An aspartate on a helix of the target, a DUF1840 domain-containing protein from Gammaproteobacteria, presents its charge beside a largely hydrophobic surface. The binder is a 125-residue nanobody that meets this site with its loops CDR1, CDR2 and CDR3. All structures and binding outcomes here are computed predictions, not measurements.

Target sequence: MLVTFKTKYYSEITLFGHIATHLLNIMGHSGTVPGAFRPEELPAALQKLMIAVDDKTNMTTDTTIDDDNDDEHDVSLRSRALPVIALLQSAIDANVNVMWE

Starting nanobody: QLQLQESGPGLVKPSETLSLTCTVSGGSSISYYLYWGWIRQPPGKGLEWIGHISFSGRTNYNPSLENRVTISVDTSKNQFSLKLSSVTAADTAVYYCARANPWGPPGTEGFFDYRGQGTLVTVSS

Structure prediction before any mutation:
Amino acid sequence: MLVTFKTKYYSEITLFGHIATHLLNIMGHSGTVPGAFRPEELPAALQKLMIAVDDKTNMTTDTTIDDDNDDEHDVSLRSRALPVIALLQSAIDANVNVMWE
Amino acid sequence: QLQLQESGPGLVKPSETLSLTCTVSGGSSISYYLYWGWIRQPPGKGLEWIGHISFSGRTNYNPSLENRVTISVDTSKNQFSLKLSSVTAADTAVYYCARANPWGPPGTEGFFDYRGQGTLVTVSS
Repeated sequence: MLVTFKTKYYSEITLFGHIATHLLNIMGHSGTVPGAFRPEELPAALQKLMIAVDDKTNMTTDTTIDDDNDDEHDVSLRSRALPVIALLQSAIDANVNVMWE
Repeated sequence: QLQLQESGPGLVKPSETLSLTCTVSGGSSISYYLYWGWIRQPPGKGLEWIGHISFSGRTNYNPSLENRVTISVDTSKNQFSLKLSSVTAADTAVYYCARANPWGPPGTEGFFDYRGQGTLVTVSS
């Protein structure tokens, strides 16, 4: 399942559903799909995500699917979260919602 | 529109401390971006990364300067600062404050996607 984050003035970000749910949980949301953050909720969500990305000791163990050929272990939480951080920053600057579906 | 403005003395005596402040305006709070930093360009040379500070106060400095560098942030004033101690003539440069590009290579001038106009600091007797 894919989840796409959207806001008015920034490119959409599409992630695997379990990754999107993980990032939403970090941001303080239950991770239900579809959903939205109102503009006033964005600063807190952004701060939580930035703390997780900046804190080396809070990186979750990579949930590598341990099958034969998967390069997913090369992808860090930082790499998956950075596009979403940029989308949130754009939405805060423009004072618009962020949604996902 | 995001604006970064460097301020501080343009002339510093050898052995003293160079002190600069960057004021951030025209955008969201300084605390909404991961990293802020300083770069410099000595006369006739390329850009050199000095260091950066995270929104939470964690610092990362160029190893060649780290003994002499302090970067700090004051979120209440939307400012961050550079102190470089024990300066010599080799520290004469144009100093820029900058916002990090988290997609760029850390520890290089390419790590920064937006910077101020720069301010010349001359170290001279």

Numbering runs sequentially along each chain, not by an antibody scheme. Each trial makes a mutation in the reference, meaning the best nanobody so far, and is compared with it.

## Trial 1: P102G

In CDR3, Pro102 rests against the target's Leu82. Is the P102G variant predicted to bind more tightly than the starting reference? Yes, more tightly, and the mutation is kept. Gly102 only grazes the target's Arg78 and Leu82, so the gain may come from a freer backbone.

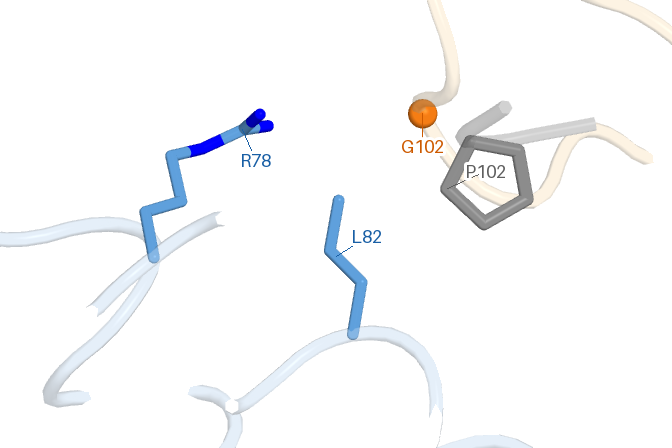
P102G, with the old side chain in gray, the new residue in orange, and target Arg78 and Leu82 in blue. The close-ups each come from a single predicted structure, whose polar contacts are dashed; the text counts only contacts that most of the models share.

## Trial 2: Y33L

Tyr33 in CDR1 lies against the target's Gln89 and hydrogen-bonds to its Asp93. Does Y33L strengthen predicted binding? No, binding gets far weaker. The variant cannot be placed reliably, but leucine plausibly falls short because it has neither ring nor hydroxyl.

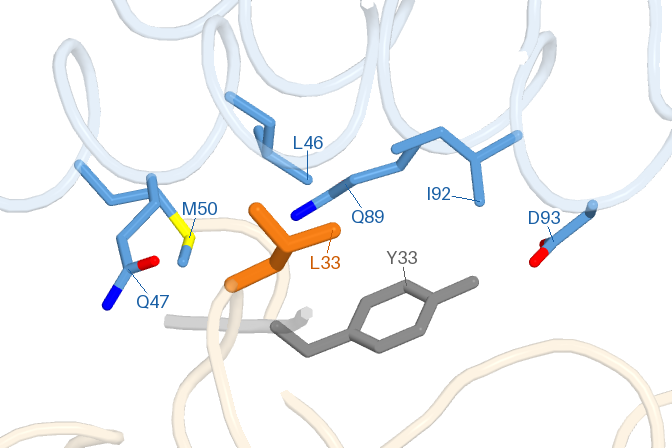
Y33L laid onto the reference pose, with target residues including Gln89, Ile92 and Asp93.

## Trial 3: Y32D

Tyr32 in CDR1 nestles against the target's Pro43, Leu46 and Ile92, with a backbone hydrogen bond to Gln89. Where does Y32D belong: stronger binder, weaker binder or no change? A far weaker binder, by prediction. Its pose is uncertain, though a charge probably suits this hydrophobic patch poorly.

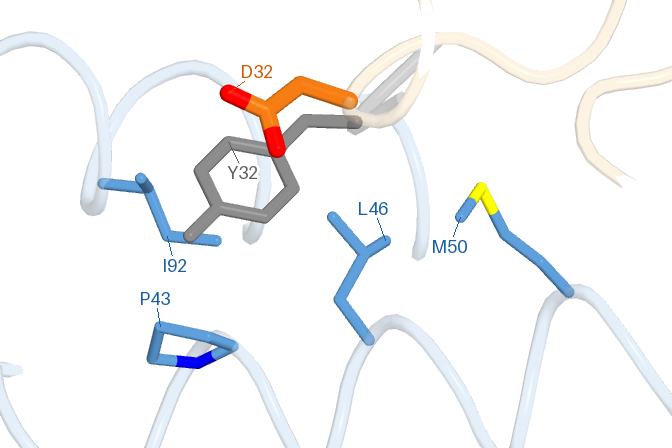
Y32D beside target Pro43, Leu46, Met50 and Ile92.

## Trial 4: Y35Q

Consider Y35Q, which replaces a CDR1 tyrosine hydrogen-bonded to the target's Arg78. Does it raise, lower or preserve predicted binding? It lowers it sharply. No dependable pose emerges, but flexible glutamine may be a poor substitute for a rigid ring.

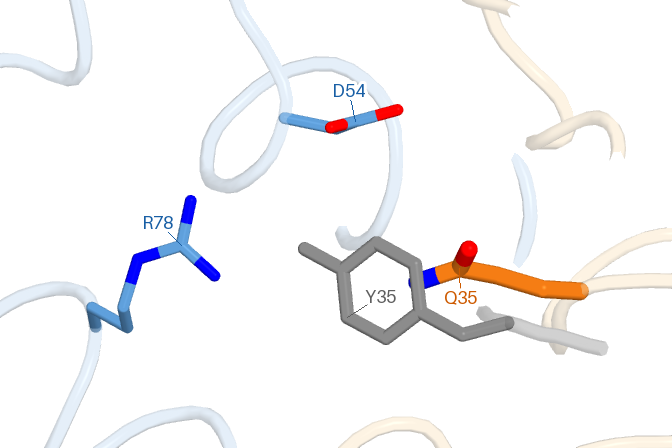
Y35Q beside target Asp54 and Arg78.

## Trial 5: F55Y

Phe55 in CDR2 covers the target's Met50, Ile51 and Asp54. Is the F55Y variant expected to bind more tightly than the reference? No, less tightly. The geometry is unresolved, although the added hydroxyl may be costly to bury against methionine and isoleucine.

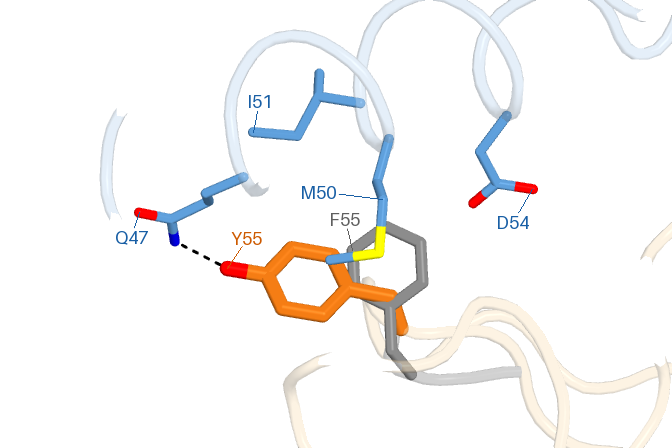
F55Y with target Gln47, Met50, Ile51 and Asp54.

## Trial 6: S28L

Ser28 in CDR1 hydrogen-bonds to the target's Asp93. Does S28L strengthen modelled binding? Yes, greatly, and this variant becomes the reference. Leu28 lies across the target's Gln89, Ile92 and Asp93. The serine's hydrogen bond is gone, as is the one from binder Tyr33 to Asp93, so the added nonpolar packing apparently outweighs those losses.

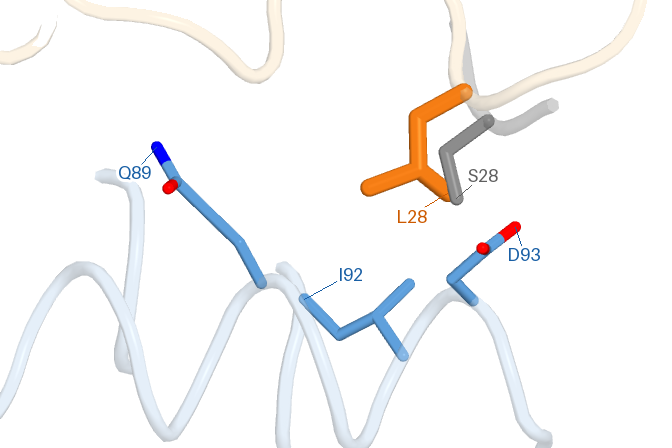
S28L with target Gln89, Ile92 and Asp93.

## Trial 7: Y32I

The binder's Tyr32 still sits against the target's Pro43, Leu46 and Ile92, its backbone bonded to Gln89. Does Y32I give a stronger binder, a weaker one or no change? A much weaker one is predicted. There is no trustworthy pose, but with aspartate also disfavored, the patch seems to need a broad ring beyond mere hydrophobicity.

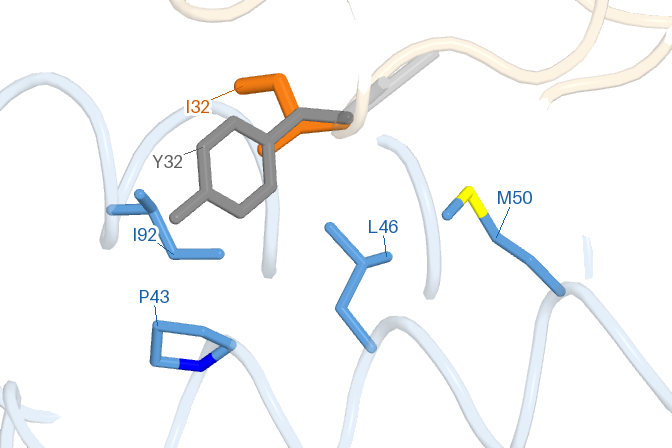
Y32I beside target Pro43, Leu46, Met50 and Ile92.

## Trial 8: Y35F

Consider Y35F, which removes the hydroxyl from the binder tyrosine that bonds to the target's Arg78. Does it raise, lower or preserve computed binding? It lowers it. Phe35 hardly contacts Arg78, suggesting that the hydroxyl contributes something the ring alone cannot.

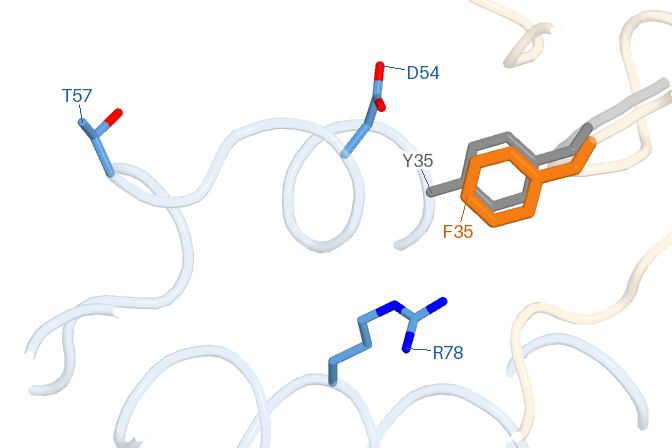
Y35F with target Asp54, Thr57 and Arg78.

## Trial 9: G102L

In the current reference, the Gly102 backbone hydrogen-bonds to the target's Arg78. Is the G102L variant predicted to bind more tightly? No, less tightly. Leu102 loses that bond and only brushes the target's Leu82. A side chain here may restrict how the loop settles.

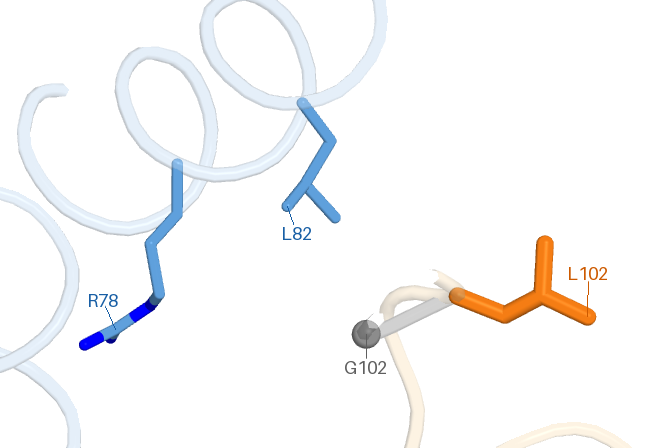
G102L beside target Arg78 and Leu82.

## Trial 10: S56H

Ser56 in CDR2 hydrogen-bonds to the target's Asp54. Does S56H strengthen predicted binding? No, binding stays about the same, and serine is retained. His56 also bonds to Asp54, so either donor seems to serve.

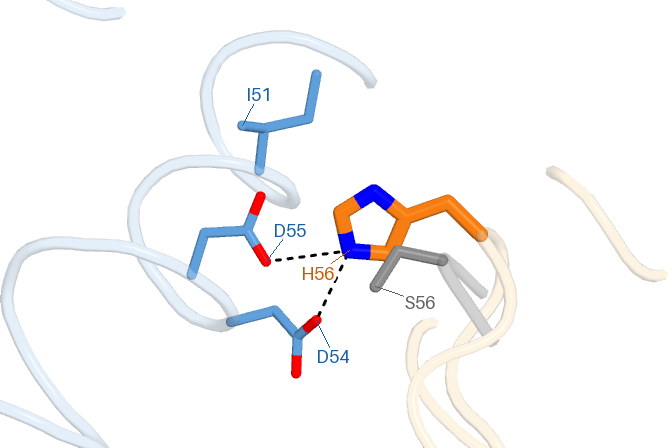
S56H with target Ile51, Asp54 and Asp55.

## Trial 11: G102W

The binder's Gly102 meets the target's Arg78 through its backbone. Where does G102W fall: stronger binder, weaker binder or no change? A far weaker binder, as modelled. Trp102 presses against the target's Thr57, Arg78 and Leu82, but the backbone bond disappears. Accommodating this bulk likely costs more than the packing returns.

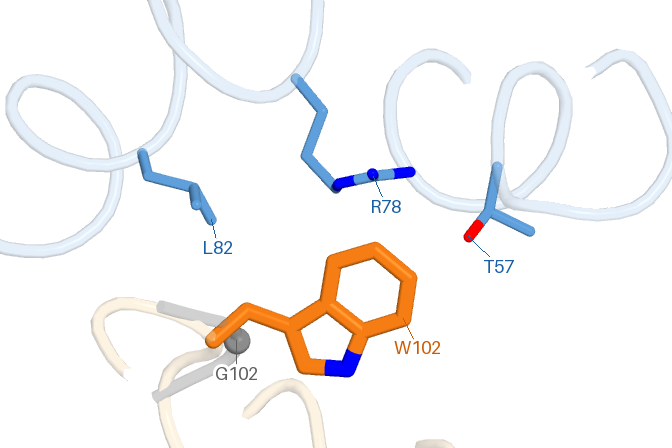
G102W with target Thr57, Arg78 and Leu82.

## Trial 12: S31N

Consider S31N, at a CDR1 serine that just skims the target's Met50. Does it raise, lower or preserve predicted binding? It roughly preserves it, and the reference stands. Asn31 touches Met50 just as lightly, suggesting a peripheral position.

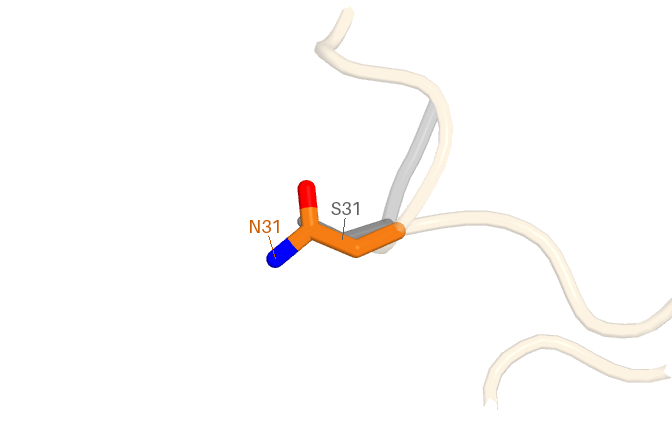
S31N, with no target residue close enough to be drawn.

## Trial 13: S54H

The binder's Ser54, in CDR2, makes only glancing contact with the target's Asp54. Is the S54H variant expected to bind more tightly than the reference? No, far less tightly. His54 leans on that aspartate, while binder Tyr32 loses contact with target Ile92. The larger side chain may shift the nanobody out of place.

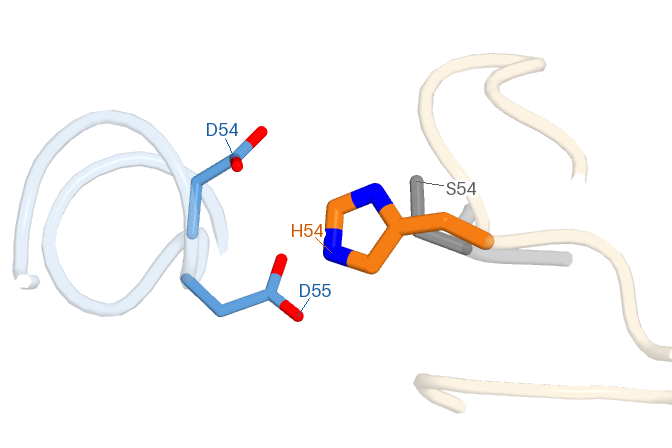
S54H beside target Asp54 and Asp55.

## Trial 14: A100G

Ala100 in CDR3 has no consistent contact with the target. Does A100G strengthen computed binding? Yes, it does, and the mutation joins the reference. Gly100 has no consistent contact either, so contacts do not explain the gain. Extra loop freedom is one possibility.

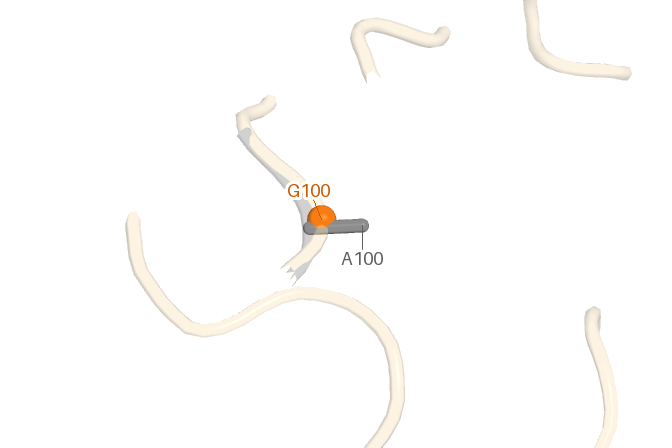
A100G, with no target residue near enough to be drawn.

## Trial 15: Y35Q

With Gly100 in place, the binder's Tyr35 still hydrogen-bonds to the target's Arg78. Does Y35Q now give a stronger binder, a weaker one or no change? A weaker one is predicted.

Gln35 keeps the bond, but CDR3 contacts change. Binder Gly100 gains a backbone bond to target Arg78, binder Phe111 settles against that arginine, and binder Asn101 bonds to target Gln89, while binder Trp103 leaves target Leu82. Taken with Y35F, this suggests that both ring and hydroxyl matter.

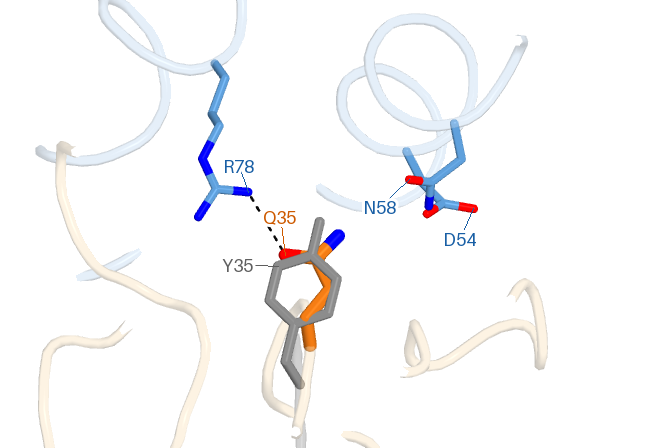
Y35Q with target Asp54, Asn58 and Arg78.

## Trial 16: G102P

Consider G102P, which restores proline where the binder's glycine backbone bonds to the target's Arg78. Does it raise, lower or preserve predicted binding? It lowers it. Pro102 keeps the bond and adds contact with the target's Leu82, so glycine's advantage probably lies in its flexibility or small size.

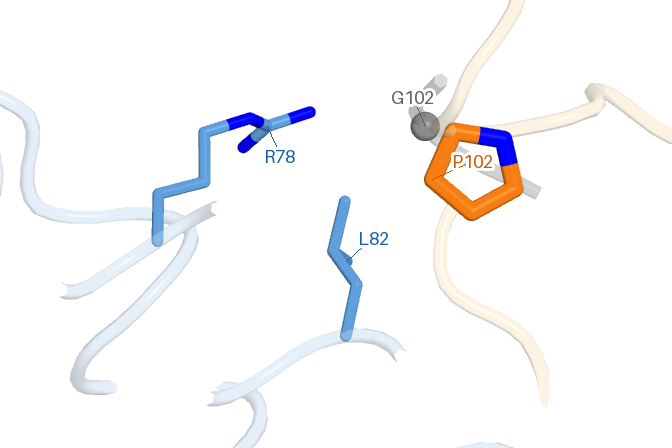
G102P beside target Arg78 and Leu82.

## What the target wants

The best design carries S28L+A100G+P102G. It is predicted to bind far more strongly than the start, with moderate confidence in the modelled interface.

Final nanobody: QLQLQESGPGLVKPSETLSLTCTVSGGLSISYYLYWGWIRQPPGKGLEWIGHISFSGRTNYNPSLENRVTISVDTSKNQFSLKLSSVTAADTAVYYCARGNGWGPPGTEGFFDYRGQGTLVTVSS

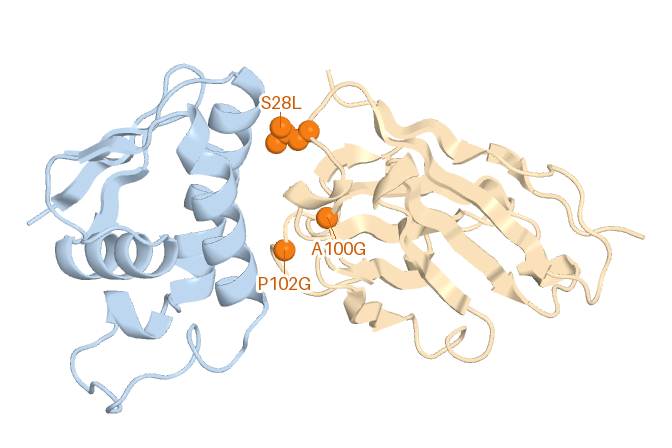
The whole final complex, with the target pale blue, the binder pale orange, and side chains that differ from the start as orange spheres.

In CDR1, the predictions favor leucine at 28, against the target's Gln89, Ile92 and Asp93. They also favor tyrosines at 32 for the target's Pro43, Leu46 and Ile92 patch, at 33 for its Gln89, and at 35 for its Arg78.

In CDR2, they favor phenylalanine at 55 over the target's Met50 and Ile51, a small residue at 54, and a hydrogen-bond donor at 56 for the target's Asp54. In CDR3, they favor glycine at 100 and 102.

Other modelled contacts go untested: binder Leu34 on target Met50, binder Arg58 in a salt bridge with target Asp54, and binder Trp103 on target Ser79, Leu82 and Pro83.

The predictions disfavor replacing the CDR1 tyrosines, adding a hydroxyl at binder position 55, putting bulk at 54 or 102, and stiffening 102 with proline.